# Mutations in a minibinder against a Streptomyces MGMT family protein

The target is an MGMT family protein from an unclassified Streptomyces, possibly a single domain of it.

Target sequence: MNYPVFNWNVLSGLAKQLNGTRKDWTELHTLLGAVPAGRWTTYGDVAAVIGSHAVPVGSHLSTCGQCPSPWRVLNAAGRVSNGFQWAGHTRTDTPAEILGTEGVYFNGAVADADKRLGPDALRQLLNV

Starting binder sequence: MSDEELLEYAIEGTEEFKAQGRHLEHYADLDDILEALRSMLSAVREGRTDYPKSVIAYLRRKLQ

Modelled complex:
């Protein structure tokens, strides 16, 4: 095969392209502000509600200091994302630690599935 | 390469990185990337145009 190499740099650039050009994140901020303490959701669940994808949602959460409760957003497996970071890198506590104080139990690295809010539950929060 | 072939190649390459246990430091995990690529591939196969063309242009630039 003489195809060009699909290397780490190509993959990183692909992730940036998938991030898109969305400028208005008001709906995300409103939605995350409605997620109560003791509950969690996923990047994909949020994306389904706001008309986005998990990649740009995750990228925005990692860079926007105005996002409410970024620690309540986990990956689809119910784990803290390997890419998680606090905007501005000013904190050292982890989402699992904070969720634990809010009553979300972890079994190993996986958050209590009974506390997850899927897309329908998230939409119901917005209708209050 | 066609848009379909570019997306298939990108999916295969991303799956290979996932199998190696790798992850992107600043982005959603590789499963999220695969979901997005598979959604785009489905759109291309169905003749839909509601997928980000900038991703195709990027892949074409890097993989041709």
């Amino acid at each position: 095969m003489n195809y060009p190499v699909f290397n780490w740099n190509v993959l990183s650039g692909l992730a940036k392209q998938l991030n898109g050009t969305r400028k208005d994140w008001t709906e995300l901020h409103t939605l995350l502000g409605a997620v109560p303490a003791g509950r969690w959701t996923t990047y994909g669940d949020v994306a389904a509600v706001i008309g986005s994808h998990a990649v740009p949602v995750g990228s925005h959460l990692s860079t926007c200091g105005q996002c409410p409760s970024p620690w309540r957003v986990l990956n689809a497996a119910g784990r803290v994302s390997n890419g998680f970071q606090w905007a501005g890198h000013t904190r050292t506590d982890t989402p699992a630690e904070i969720l634990g104080t809010e009553g979300v139990y972890f079994n190993g690295a996986v958050a209590d599935a009974d506390k997850r809010l899927g897309p329908d539950a998230l939409r119901q929060l917005l209708n209050v | 390469m066609s848009d379909e072939e570019l997306l298939e190649y990108a999916i295969e390459g991303t799956e290979e990185f996932k199998a190696q246990g790798r992850h992107l430091e600043h982005y959603a995990d590789l499963d999220d990337i695969l979901e997005a690529l598979r959604s785009m591939l489905s759109a291309v196969r169905e003749g839909r145009t509601d997928y980000p063309k900038s991703v195709i242009a990027y892949l074409r630039r890097k993989l041709q």

All structures here are models, and every gain, loss or unchanged result is computed rather than measured.

## T14->I

Binder T14, in helix 1, rests against target L11. With T14->I, predicted affinity is about the same, and the starting design remains the running best. The variant has no reliable pose, so it is uncertain whether the more hydrophobic isoleucine keeps this contact.

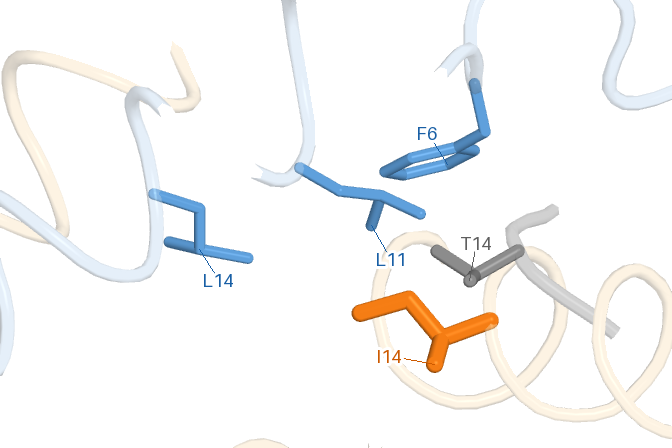
Binder T14->I with target F6, L11 and L14, showing the old side chain in gray, the new one in orange and target residues in blue. Only one of the repeated predictions is pictured each time, with dashes for its possible hydrogen bonds; the discussion ignores those that don't recur across predictions.

## H23->K/S54->D

Binder H23, in the loop after helix 1, lies against target N82, while binder S54 in helix 3 only grazes target Q17. The pair raises predicted affinity and becomes the running best.

K23 brushes target W8, and D54 stays at the edge of target Q17. Binder Y9 gains contact with target F6, while binder I33 loses target L18 and binder Y58 no longer packs against target V10. Neither new side chain makes a substantial contact, so the gain has no evident explanation.

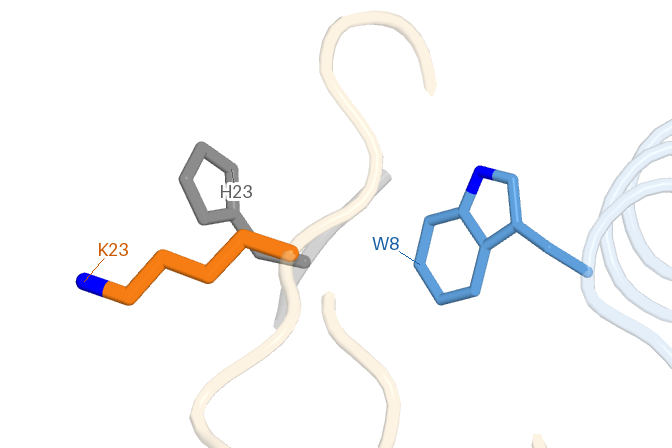
Binder H23->K near target W8, with the old binder superimposed on the new pose.

## G13->M/L59->R

Binder G13 in helix 1 makes only marginal contact with target F6, and binder L59 in helix 3 sits against target L14. Predicted affinity is far lower with both mutations, and they are discarded.

No dependable pose emerges. Arginine may bring an unpaired charge into a hydrophobic contact, or methionine may crowd a space that glycine leaves open.

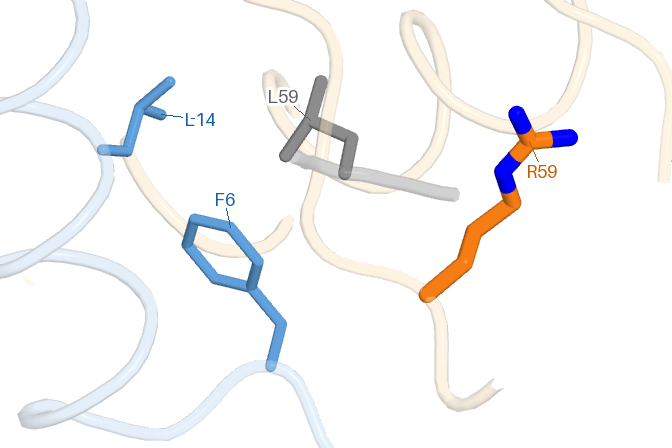
Binder L59->R near target F6 and L14, with the variant overlaid on the earlier design's pose.

## Y9->A/A36->M

Binder Y9 in helix 1 hydrogen-bonds to the backbone of target P4 and leans on target F6. Binder A36 in helix 2 touches target L18. This design has higher predicted affinity and takes over as the running best.

A9 gives up the hydrogen bond and only skims target F6, while M36 keeps the contact with target L18. Binder Y27 now reaches target V55, and binder D32 meets target N75 and bonds to the backbone of target A76. Some packing is lost, including binder L37 against target L14. The long, flexible methionine may cover the leucine better than alanine does, although removing the tyrosine could also let the binder settle differently.

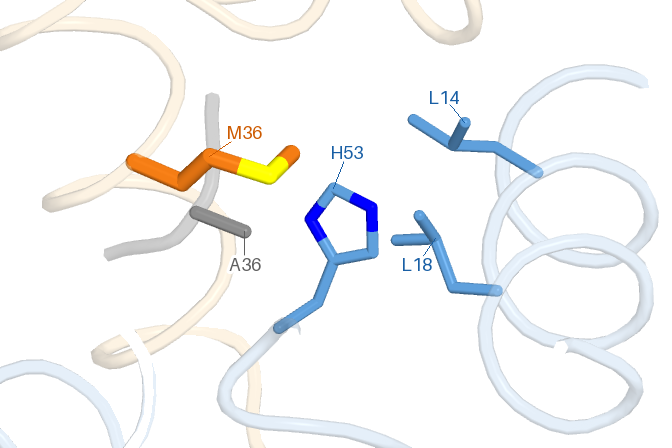
Binder A36->M with target L14, L18 and H53.

## Y27->E/D32->N

Binder Y27, in the loop between helices 1 and 2, spans target A15, K16, N19, V55 and S59. Binder D32 in helix 2 contacts target A54 and N75 and hydrogen-bonds to the backbone of target A76. Mutating both leaves predicted affinity far lower, and the running best is unchanged.

The variant cannot be placed with confidence. A charged side chain at 27 may be poorly accommodated between the target's helices, and the neutral amide at 32 may be a weaker hydrogen-bond acceptor than aspartate. The two effects cannot be separated.

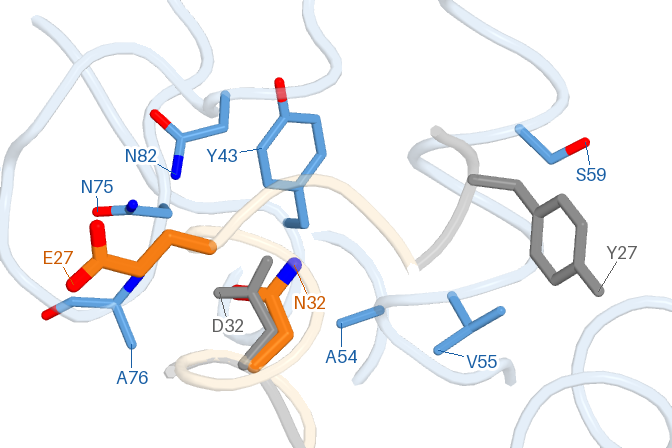
Binder Y27->E/D32->N near target Y43, A54, V55, S59, N75, A76 and N82, with the variant placed on the earlier design's pose.

## F17->M/E35->P

Binder F17 in helix 1 nestles among target F6, N7, W8 and L11. Binder E35 in helix 2 touches target A76 and forms a salt bridge with target R116. Predicted affinity falls steeply, so neither mutation is kept.

The pose is unresolved. Proline cannot form the salt bridge and tends to disrupt a helix, which makes it a plausible cause, but the effect of M17 alone is unknown.

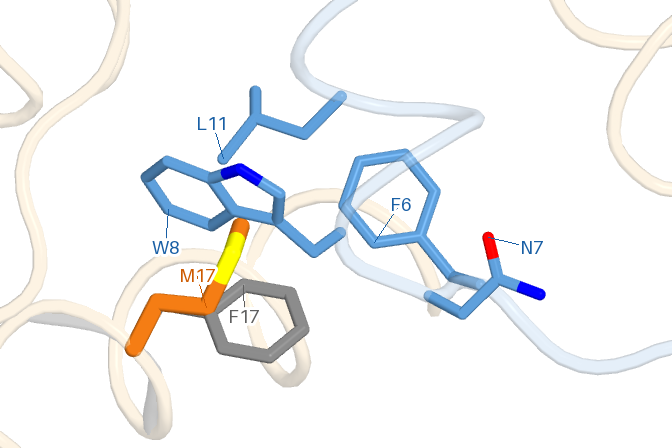
Binder F17->M near target F6, N7, W8 and L11, with the variant overlaid on the earlier design's pose.

## A9->I/D29->S

Binder A9 is only just in reach of target F6. Binder D29, in the loop before helix 2, lies against target N75 and hydrogen-bonds to it and to target S81. The result is lower predicted affinity, and the running best stands.

I9 makes no more of target F6 than alanine does, and S29 retains only a faint contact with target G83. Binder L30 gains target L11, but binder Y27 loses target V55, and binder D32 no longer packs against target A54 and N75. The loss probably reflects the missing hydrogen bonds, which the short serine does not replace, though I9 may contribute.

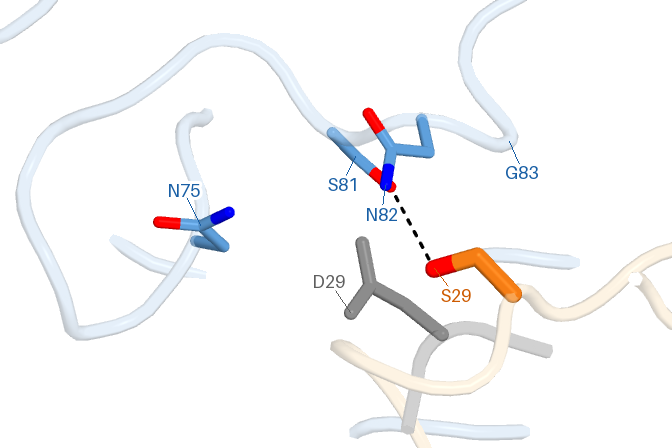
Binder D29->S with target N75, S81, N82 and G83.

## Y27->I/V55->T

Binder Y27 covers the target patch formed by A15, K16, N19, V55 and S59, and the binder's own V55, in helix 3, meets target L14. Predicted affinity is much lower for this design, which is set aside.

No trustworthy pose is available. Isoleucine lacks the reach and polar tip of tyrosine, and threonine puts a hydroxyl where valine offers a methyl group to a leucine. Either could account for the drop.

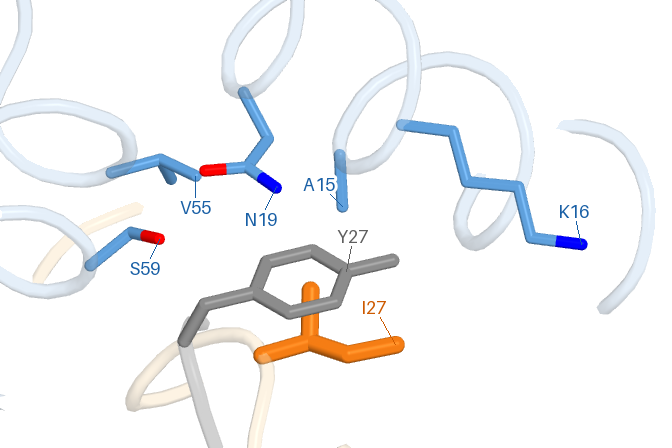
Binder Y27->I near target A15, K16, N19, V55 and S59, with the variant superimposed on the earlier design's pose.

## R22->Q/K62->V

Binder R22, in the loop after helix 1, lies against target W8, and binder K62 in helix 3 against target V10. Together the mutations give far lower predicted affinity and are not carried forward.

The model settles on no clear pose. Both replacements shorten a side chain and remove a positive charge. Arginine can interact favorably with a tryptophan ring, and the hydrocarbon stem of lysine can cover a valine, so either loss may matter.

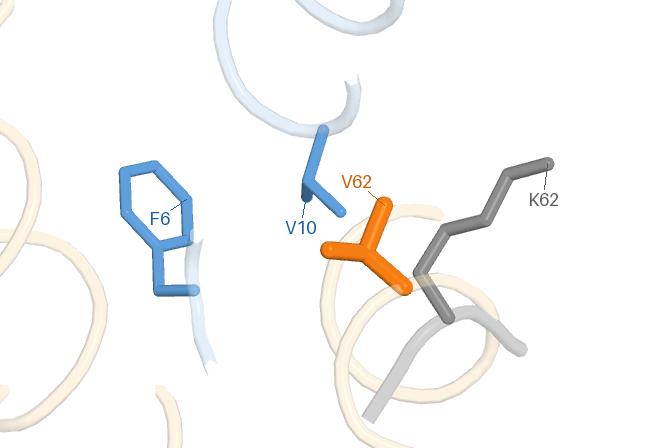
Binder K62->V near target F6 and V10, with the variant placed on the earlier design's pose.

## K23->Q/E35->R/D54->E

Binder K23 grazes target W8 and N82, and binder D54 grazes target Q17 and H53. Binder E35 touches target A76 and pairs with target R116. Predicted affinity drops sharply, leaving the running best as it is.

The binder's placement is uncertain. The likeliest cause is the charge reversal at 35, which would turn a salt bridge into repulsion between arginines. This fits the earlier loss with proline there, although neither design changes 35 alone.

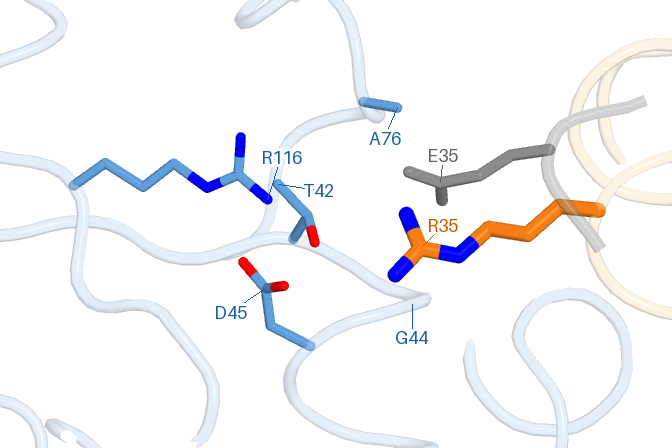
Binder E35->R with target T42, G44, D45, A76 and R116.

## F17->E/I56->V

Binder F17 contacts target F6, N7, W8 and L11, whereas binder I56 in helix 3 has no consistent target partner. Predicted affinity is higher, and this design becomes the running best.

The pose shifts. E17 lies against target W8 and hydrogen-bonds to its backbone, while V56 still makes no steady contact. Binder L6 gains target F6, binder A9 gains target V5 and F6, and binder Y27 leaves target A15, N19 and V55. Target W8 lies at the start of a helix, where free backbone NH groups suit a carboxylate. That may explain why glutamate can replace an aromatic ring here, although V56 could also influence the shift.

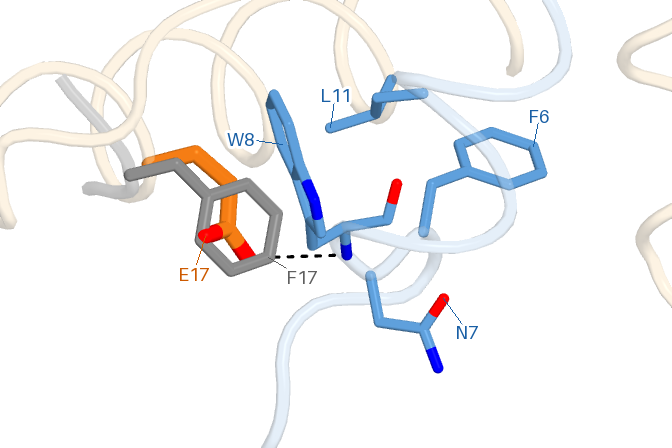
Binder F17->E with target F6, N7, W8 and L11.

## Y27->Q

In the shifted pose, binder Y27 sits among target Y43, G58, S62, S81 and F84. Its backbone hydrogen-bonds to target S81, and it also bonds to the backbone of target Q85. Y27->Q alone raises predicted affinity, making this the running best.

Q27 keeps both hydrogen bonds and adds one to target Y43, fitting against target Y43, G58, L61, S62, G83 and F84. Binder T14 and E17 gain target L11, and binder D29 bonds to target S81, while binder L6 and A9 lose their recent contacts. The pocket appears to suit a slender, neutral side chain that can both donate and accept hydrogen bonds. The earlier glutamate and isoleucine lack that combination, though both were tried with other mutations and before the shift.

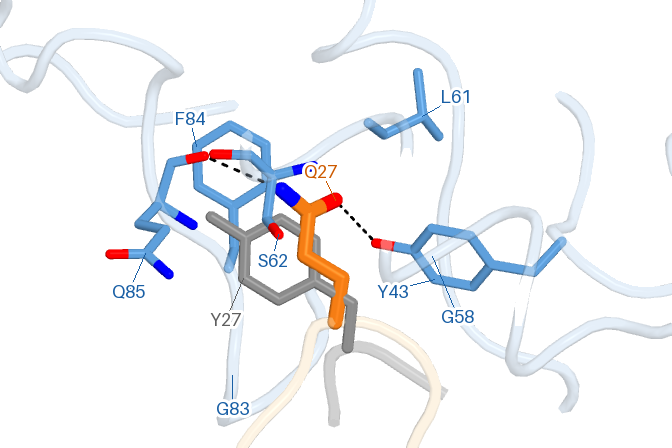
Binder Y27->Q with target Y43, G58, L61, S62, G83, F84 and Q85.

## S39->D/P52->Q

Binder S39 in helix 2 has no persistent target contact, and binder P52, in the loop before helix 3, rests on target H53. This pair has far lower predicted affinity and is dropped.

D39 now lies against target H53, and Q52 meets target T21 instead. Binder V55 gains target L18, but binder L30 loses target L11, and hydrogen bonds from binder D29 to target N82 and binder D54 to target Q17 disappear. The rearrangement around target H53 may unsettle the wider interface, but this design alone cannot show which mutation is responsible.

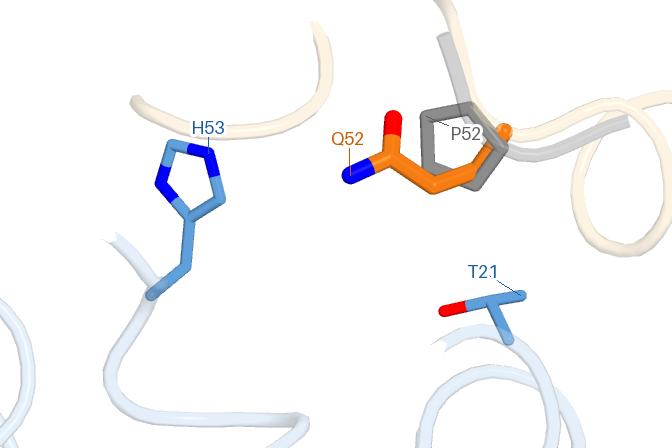
Binder P52->Q near target T21 and H53, with the old binder overlaid on the new pose.

## Q27->L/A28->G

Binder Q27 occupies the target pocket around Y43, G58 and F84, with hydrogen bonds to target Y43, S81 and Q85. Its neighbor, binder A28, touches target Y43, A54 and V55. Predicted affinity is far lower after these mutations, and the running best is retained.

L27 lies outside the pocket, against target K16, with its backbone bonded to target N19. G28 keeps only a trace of contact with target V55. Binder L24 and I33 gain target S12 and L11, respectively, but binder H26 loses target V55 and binder D31 its bond to target N75. Leucine cannot make the amide's hydrogen bonds, and glycine removes a methyl group and adds flexibility, so both may help dislodge the loop.

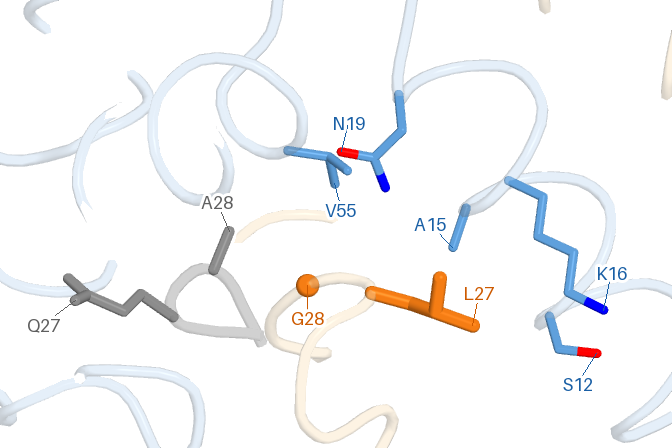
Binder Q27->L/A28->G near target S12, A15, K16, N19 and V55, with the old binder superimposed on the new pose.

## D3->E/E16->R/P52->Q

Binder D3 and E16, both in helix 1, have no regular target partners, while binder P52 touches target H53. The three mutations yield higher predicted affinity, and the design becomes the running best.

E3 still has no steady partner, R16 brushes target F6, and Q52 stays against target H53. Binder D54 gains a hydrogen bond to target H53 and loses its backbone bond to target Q17. Binder D29 loses its bond to target N82, binder D32 loses target A54, and binder E35 comes close to the like-charged target D45. These contacts do not clearly explain the gain. Since Q52 is tolerated here, S39->D is the more likely cause of the earlier loss.

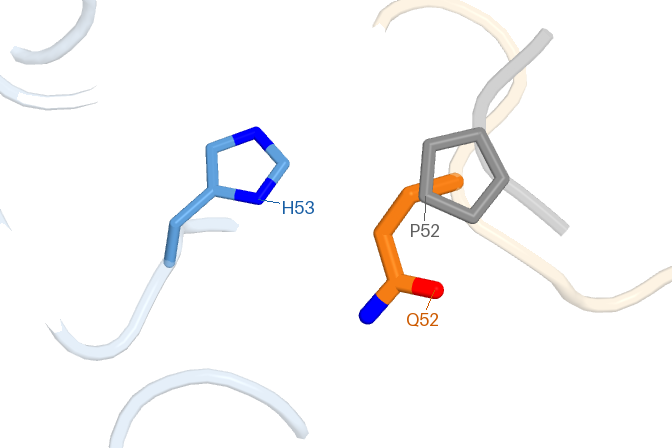
Binder P52->Q with target H53.

## A28->L/D29->E

Binder A28 fits against target Y43, A54 and V55, and binder D29 touches and hydrogen-bonds to target N75. Enlarging both lowers predicted affinity greatly, so the running best stays.

The variant lacks a credible pose. Leucine may be too bulky for the space alanine fills, and the extra methylene of glutamate may misplace the carboxylate. Together with the glycine and serine designs, this suggests a closely fitted loop, though neither position is tested alone.

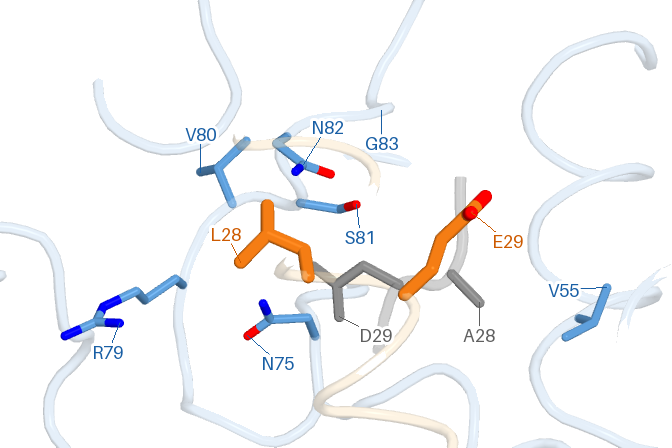
Binder A28->L/D29->E near target V55, N75, R79, V80, S81, N82 and G83, with the variant placed on the earlier design's pose.

## The final design and what the target favors

The best design overall carries D3->E/Y9->A/E16->R/F17->E/H23->K/Y27->Q/A36->M/P52->Q/S54->D/I56->V. Its predicted affinity is far higher than that of the start, and its interface is modelled with confidence.

Final binder sequence: MSEEELLEAAIEGTEREKAQGRKLEHQADLDDILEMLRSMLSAVREGRTDYQKDVVAYLRRKLQ

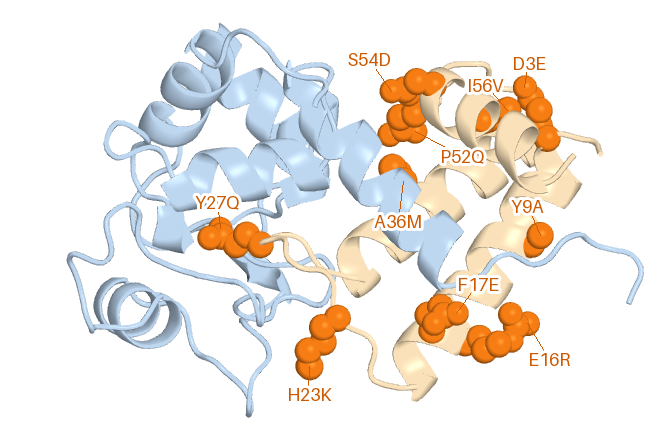
The final complex, with the target in pale blue, the binder in pale orange and side chains that differ from the start as orange spheres.

The predictions favor a closely fitted binder loop at the target's Y43 pocket. Binder position 27 does best with the neutral amide of glutamine, the only improvement traced to a single mutation. Beside it, they favor a small alanine at 28, against target Y43, A54 and V55, and aspartate at 29 for bonding to target N75. Acidic residues in binder helix 2 extend this polar surface, with D32 bonded to the backbone of target A76 and E35 paired with target R116, despite the nearby target D45.

The target's N-terminal region appears to want mostly nonpolar cover. Binder A10, L59 and L63 meet target F6, binder T14 and L30 meet target L11, binder V55 and Y58 meet target L14, and binder M36 meets target L18. The long side chains of binder R22 and K62 lie against target W8 and V10, respectively. Polar groups suit this region where they find a partner, as binder E17 does at the backbone of target W8 and binder Y58 at the backbone of target V10 and L14.

The predictions disfavor designs with aliphatic or charged residues at binder 27, size changes at 28 and 29, proline or arginine at 35, aspartate at 39, polar or charged replacements at 55 and 59, and shorter side chains at 22 and 62. All of these cautions come from combined mutations, so each individual assignment remains an inference.